Minibinder variants against nucleoside 2-deoxyribosyltransferase

A glycine sits among leucines on one of the helices of nucleoside 2-deoxyribosyltransferase, leaving a low spot in a largely hydrophobic surface. This patch was the target of an 84-residue helical minibinder. All structures and outcomes described here are predictions from models, and none was tested experimentally.

Target sequence: MKVIYPTNPIDVQGIKIFLAGTIDMGNSTDWQQKIIDDFQDLYKEREIVILNPRRDNWDSSWIQSIENKQFNDQVNWELDALEKSDFIIMFFDKNSKSPISLLELGLFADSGKMLVCCEEGFWRKGNIDIVCKRKGIPTFKTLDDLIKALKIKIN

Starting binder sequence: SIFEKRLKKLIKKALREIEKKPGFDVSLYLFYIALEYFYETYGENMSPSSRKKLKSIIDILKKILFYGESPSKYREEIKEILKQ

Predicted structure:
Amino acid sequence: MKVIYPTNPIDVQGIKIFLAGTIDMGNSTDWQQKIIDDFQDLYKEREIVILNPRRDNWDSSWIQSIENKQFNDQVNWELDALEKSDFIIMFFDKNSKSPISLLELGLFADSGKMLVCCEEGFWRKGNIDIVCKRKGIPTFKTLDDLIKALKIKIN
Amino acid sequence: SIFEKRLKKLIKKALREIEKKPGFDVSLYLFYIALEYFYETYGENMSPSSRKKLKSIIDILKKILFYGESPSKYREEIKEILKQ
């Protein structure tokens, strides 16, 4: 298993799993790391590629040093990851608003590659549930249930 | 910020999808929710031109979602917004 972060190349061999959804630093759990930790030992020898838009070393001094080119490259990387992934995992943290994730869900709703976990209490959970039901997008009550379903799909 | 730049690109992609749709699509409701949130949260910090464009997009989505209008009715207006 390999984990790729922005803006490293994503055109590599393996099943590509993009970890879309809440990245609200400081107000949300690192759910992306939870998936990586769960997969790390089990898929050590498998050609599985985790595309993680969340950086480990986020701080204000690093953000202030980002040039326009690096910034644009990260935006393009995230769009490429959405399009080129085999699976899009989308998690909505109940403590977040996640408007970019709402746009991404709408944009990729017909892709056939999404798995969605929206926590109870998320401010627009009712709208997400209706859209996912009508589009045939699998939804899960917990991230653990989503992970179990993902493992079956990548077997 | 990184999120603001990503938002602009996602809005452009969403507008192209709206332009292509022959009629109502429930996924447009997610676009409406997200764009309304940005308008209410950041609208006063935007240039007058950008704020007006965002409001126009939201009004188009309202007409499609809540007034039964076809996305094709707004195809030329959407094309103009995409040109800036």

The binder's first helix lay along target residues F71 to E83 and reached across to E104 and L107. Its second helix covered the glycine, G106, and the surface from P99 to K135. Each variant was made from the best design so far and compared with it.

The first variant swapped D to W at position 25 and F to W at position 38, and ranked far worse. Binder D25, in the loop between those helices, had formed a salt bridge with target K135, while F38 had rested on target P99. The swaps removed a charge and added bulk at both ends of the second helix, but with no reliable placement of the binder, neither could be singled out.

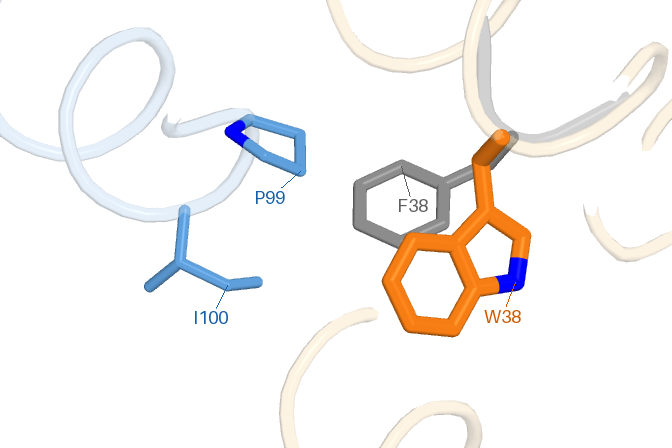
F to W at position 38 near P99 and I100, with the old side chain gray, the new one orange and target residues blue. These views use one predicted model apiece and draw its polar contacts as dashes; the text follows the consensus of the predictions, so the two can differ.

K to R at position 5, with L to K at position 30, gave a large predicted loss. Binder K5 had touched target F71, and L30 had nestled among target L102, L105, G106 and V131. No dependable complex emerged. Burying a charge in that hydrophobic cluster seemed the likelier cause, although the swaps were not separated.

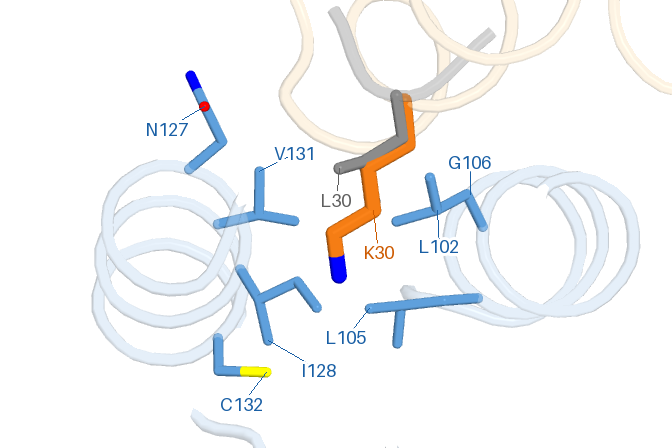
L to K at position 30, overlaid on the earlier design's pose, near target L102, L105, G106 and V131.

Swapping S to L at position 27 and F to Y at position 31 made predicted affinity much lower. Both original residues had lain against target G106, and F31 also against L103 and L107. Extra bulk or a new hydroxyl might have spoiled this close approach, but the binding mode was too uncertain to tell.

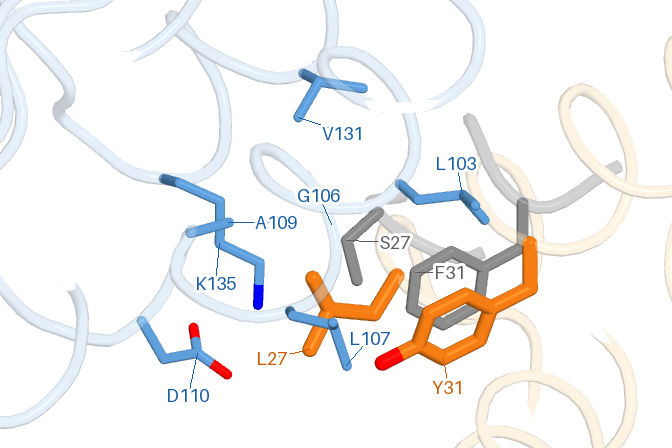
S to L at position 27 and F to Y at position 31, near target L103, G106 and L107.

F to R at position 31 and A to V at position 34 together were far inferior by the score. Arginine brought a charge to the site between the target's leucines, and valine added branching where the small A34 had fitted against target P99 and L103. Either could explain why the binder was no longer placed with confidence.

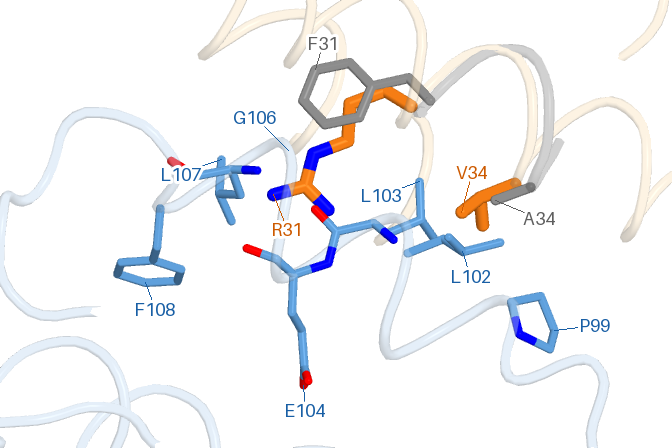
F to R at position 31 and A to V at position 34, overlaid on the earlier pose near target P99, L103 and L107.

A variant with S to V at position 27 and F to P at position 31 ranked worse. Valine kept the contact with target G106 and added K135, whereas proline held only L103 of the phenylalanine's former partners. The lost coverage, and proline's tendency to disturb a helix, plausibly outweighed anything valine offered.

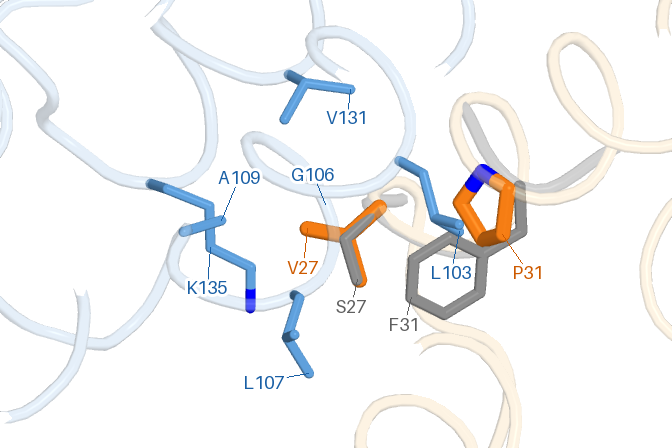
S to V at position 27 and F to P at position 31, near target L103, G106 and K135.

On its own, R to Q at position 6 produced a large predicted loss. In the first helix, R6 had lain across target V75 and I100 and made salt bridges with E78 and E104. Glutamine touched F71 and V75 but made neither bridge, suggesting that this acidic spot needed a long, positively charged side chain.

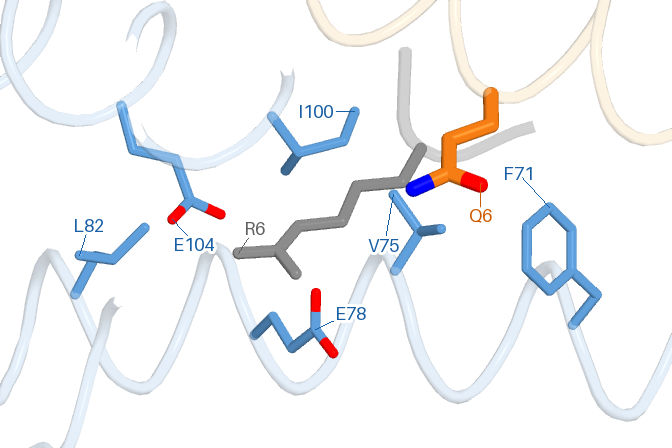
R to Q at position 6, near target V75, E78, I100 and E104.

F to Y at position 31, now made alone, ranked far worse. The phenylalanine's fit against target L103, G106 and L107 gave way to an uncertain pose. One added hydroxyl was therefore enough, perhaps because it would be buried without a hydrogen-bond partner. This swap could also have accounted for the earlier result with leucine at position 27.

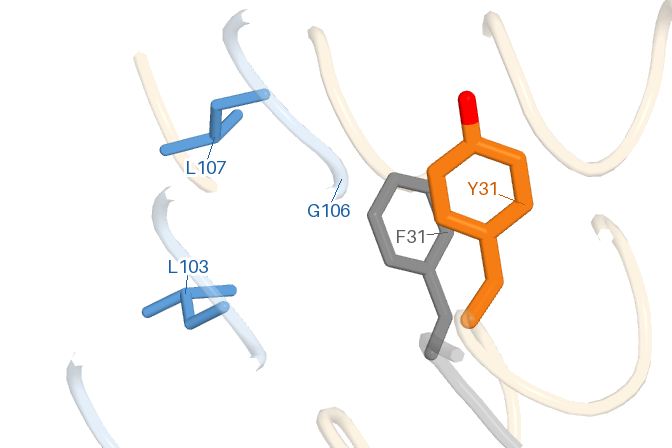
F to Y at position 31, near target L103, G106 and L107.

With R to L at position 6 and A to D at position 34, predicted affinity was much lower. Leucine could not replace the arginine's salt bridges, and aspartate put a charge where alanine had met target P99 and L103. Both looked chemically unsuitable, though the model gave no trustworthy complex in which to weigh them.

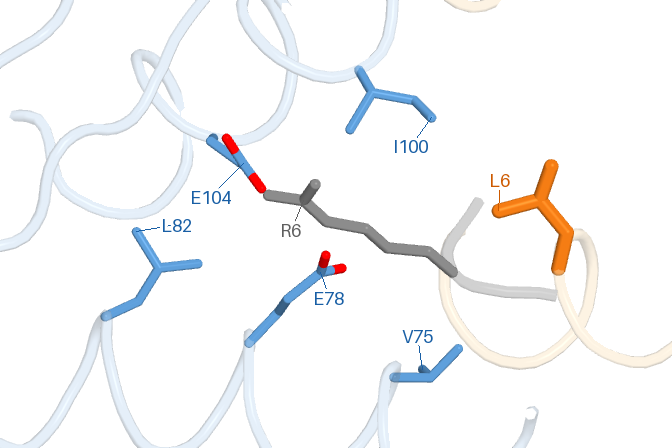
R to L at position 6, overlaid on the earlier pose near target V75, E78 and E104.

Combining D to E at position 25 with I to T at position 33 was inferior by the score. E25 made no lasting target contact. I33 had packed against target W123, R124 and N127, while the smaller threonine kept only R124, to which it hydrogen-bonded. New contacts, from the binder's G23 backbone to target K135 and from F24 to G106 and L107, evidently did not compensate.

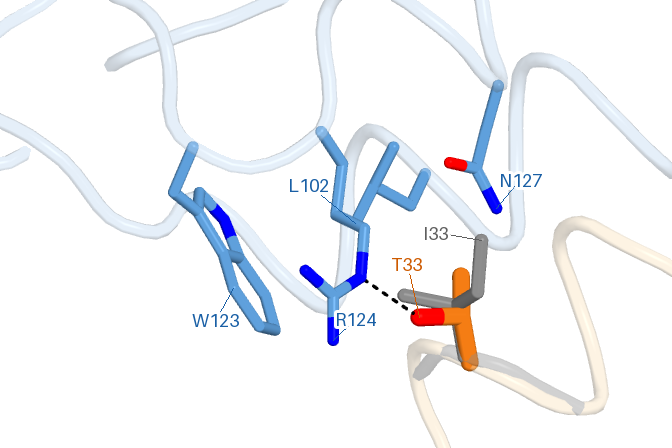
I to T at position 33, near target W123, R124 and N127.

D to E at position 25 alone also ranked worse, which left the threonine's share of the previous loss unclear. Despite having the same charge, glutamate lost the salt bridge to target K135, so side-chain length seemed to matter. Binder F24 gained target L107 and S27 hydrogen-bonded to the G106 backbone, but binder K9 slipped off target L79.

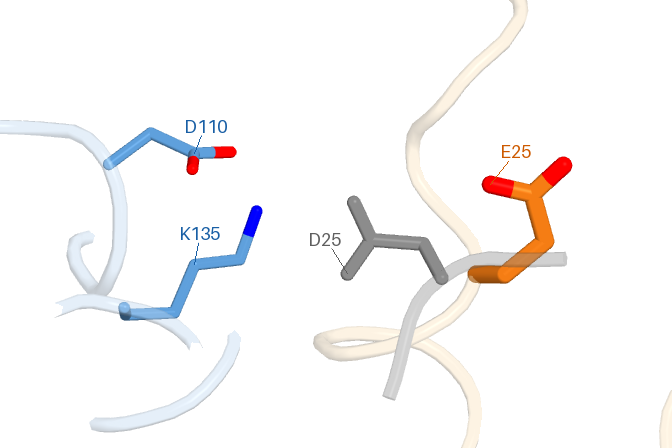
D to E at position 25, near target D110 and K135.

K to Y at position 13 and Y to D at position 37 brought a large predicted loss. Binder K13 had paired with target E83 and leaned on L107, and Y37 had covered target K97, P99 and W123. The variant gave up both a positive charge and a broad ring, and no convincing pose remained to show which mattered more.

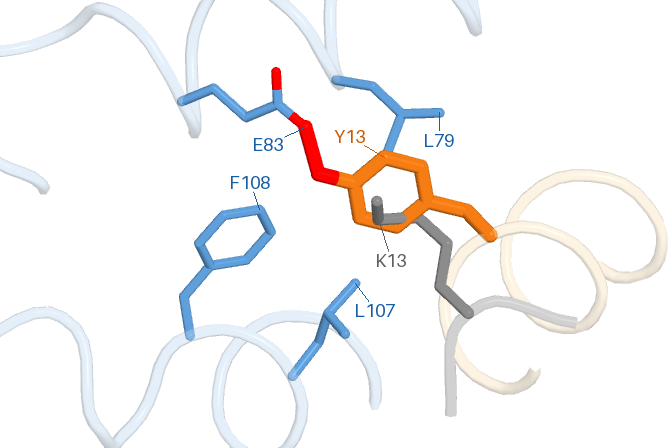
K to Y at position 13, near target L79, E83 and L107.

F to W at position 31 ranked about the same and was not kept. Tryptophan preserved the packing on target L103, G106 and L107 and hydrogen-bonded to the L103 backbone, while binder L30 gained target I128. The site thus had room for a larger ring. Finding a partner for its polar group may be what distinguished tryptophan from tyrosine.

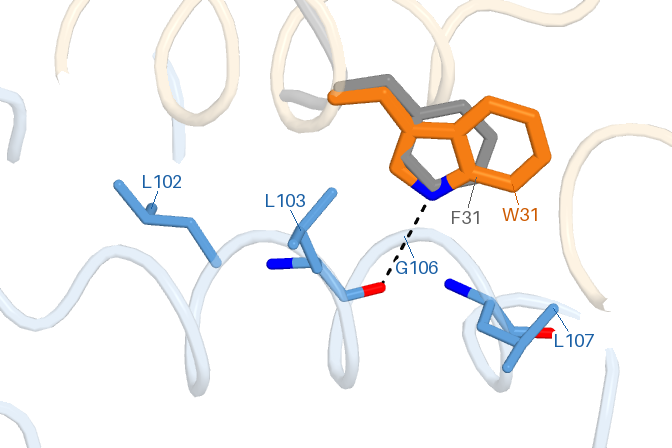
F to W at position 31, near target L103, G106 and L107.

Swapping Y to F at both positions 29 and 37 was far inferior by the score. Binder Y29 had made no steady target contact, and Y37 had packed on target K97, P99 and W123 with no hydrogen bond noted. The pose became unreliable, and those contacts did not explain why removing two hydroxyls cost so much.

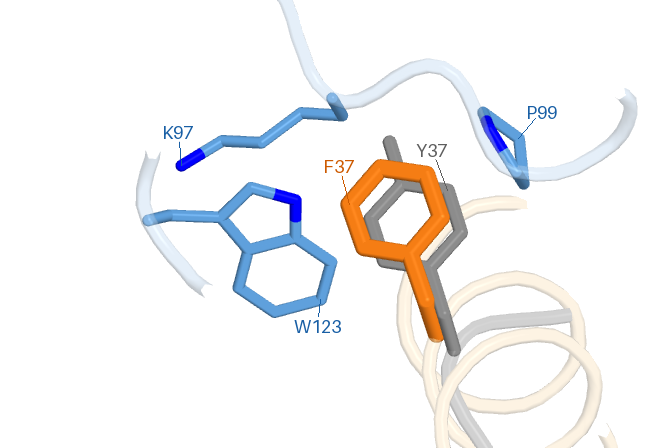
Y to F at position 37, near target K97, P99 and W123.

I to L at position 2, with F to M at position 3, gave a predicted gain and became the best design so far. Leucine kept the contact with target F71, and methionine packed against target I100, which phenylalanine had only grazed. A flexible side chain may have settled there more easily, though neither swap was tried alone. The gain came even as binder R6 lost I100 and its salt bridge to E104.

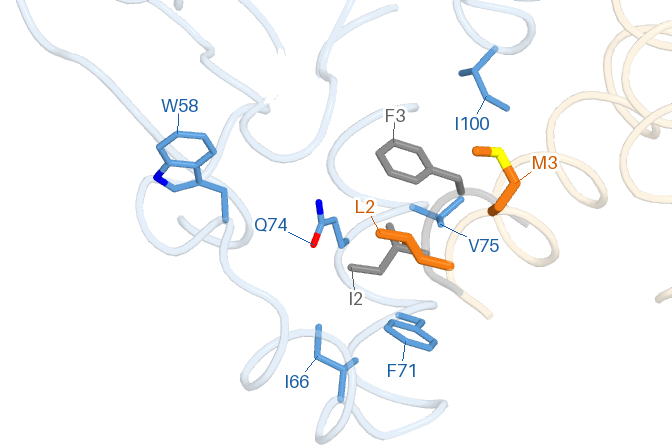
I to L at position 2 and F to M at position 3, near target F71 and I100.

On that new background, L to V at position 10 and F to M at position 31 ranked far worse. Binder L10 had reached target I100, L103 and E104, but valine reached only L103. Methionine retained the phenylalanine's partners, so the shortened residue at position 10 was the likelier cause. Binder L30 also lost target L102, and R6 regained I100 and E104 without rescuing the variant.

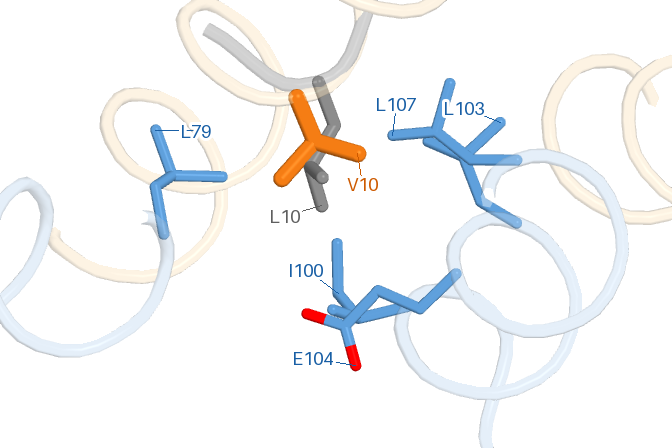
L to V at position 10, near target I100, L103 and E104.

After K to A at position 5, predicted affinity was higher, and the swap was carried forward. In the best design so far, the lysine had touched target N68. Alanine lay against F71 instead, and binder R6 recovered I100, although Y29 lost target N127. A small, helix-favoring residue may have let this end of the binder sit more snugly.

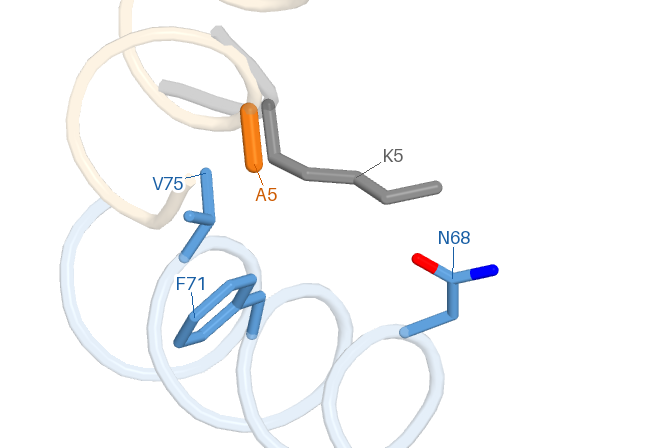
K to A at position 5, near target N68 and F71.

L to F at position 10 and A to I at position 14 left the ranking essentially unchanged and were not retained. Phenylalanine added target L79 to the leucine's contacts with I100, L103, E104 and L107. Isoleucine packed on L103, whereas alanine had only brushed L107. The groove apparently accepted the extra hydrophobic bulk without rewarding it.

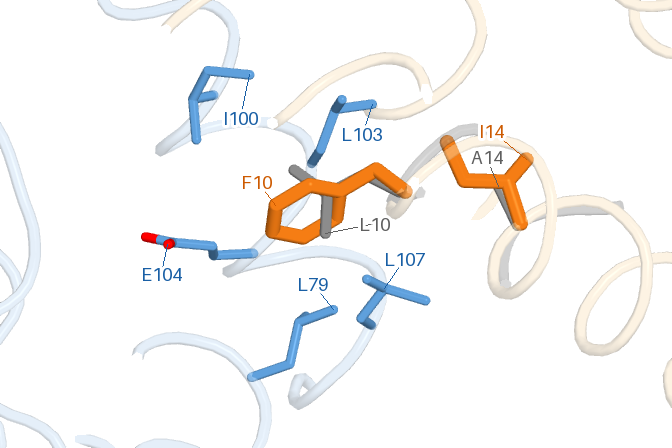
L to F at position 10 and A to I at position 14, near target L79, L103 and L107.

L to F at position 28, with I to L at position 81, was superior by the score and was adopted. These positions, in the binder's second and fourth helices, had no steady target contact before or after. The only new proximity put binder K21 near the like-charged target K135, which did not explain the gain. Better packing within the binder was one possibility.

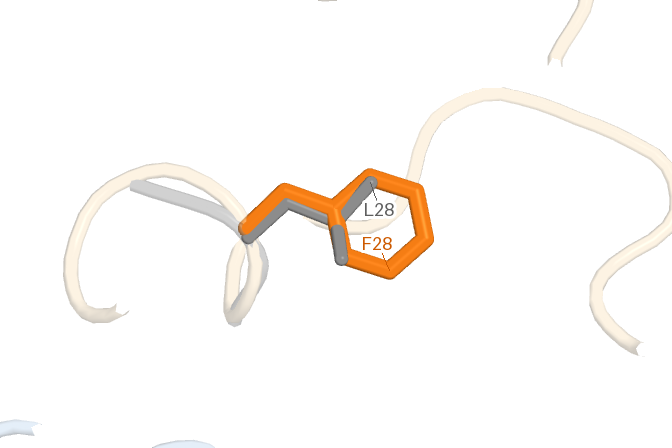
L to F at position 28, with no target residue close enough to be drawn.

K to E at position 9 and F to L at position 31 gave no clear predicted change and were set aside. Glutamate lost the lysine's hydrogen bonds to target N72 and N76 but still packed on V75 and L79. Leucine kept L103, G106 and L107, while binder L30 gained target N127 and A34 gained L102. Both swaps may have been tolerated, or their effects may have cancelled.

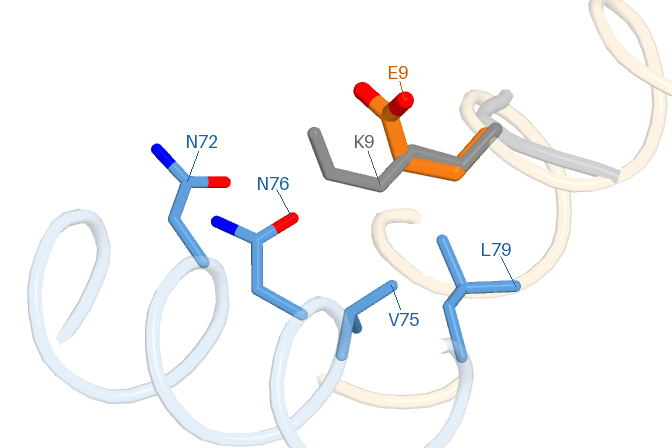
K to E at position 9, near target N72, V75, N76 and L79.

The best design overall carried L2, M3, A5, F28 and L81. It ranked far better than the start and had a confidently predicted interface.

Final binder sequence: SLMEARLKKLIKKALREIEKKPGFDVSFYLFYIALEYFYETYGENMSPSSRKKLKSIIDILKKILFYGESPSKYREEIKELLKQ

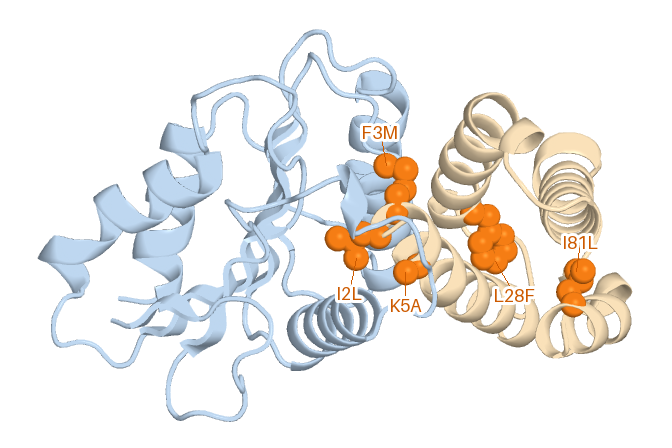
The final complex, with the target pale blue, the binder pale orange and the changed side chains as orange spheres.

For this target, the predictions favor a hydrophobic center over L103, G106 and L107, supplied by binder positions 10, 30, 31 and 34. Position 10 suited leucine or, in a paired swap, phenylalanine. Position 31 took phenylalanine or tryptophan, and leucine in a pair, but not tyrosine. Leucine at 30, alanine at 34 and tyrosine at 37 are best retained, although their replacements were only tried alongside other swaps.

Around that center, the predictions favor arginine at 6 for target E78 and aspartate at 25 for target K135, with less direct support for lysine at 13 opposite E83. Near target F71 and I100, they favor the L2 and M3 pair and a small residue at 5, and away from the interface, the F28 and L81 pair. They argue against putting charges or proline in the hydrophobic center, shortening position 10, neutralizing position 6 or lengthening the acid at position 25.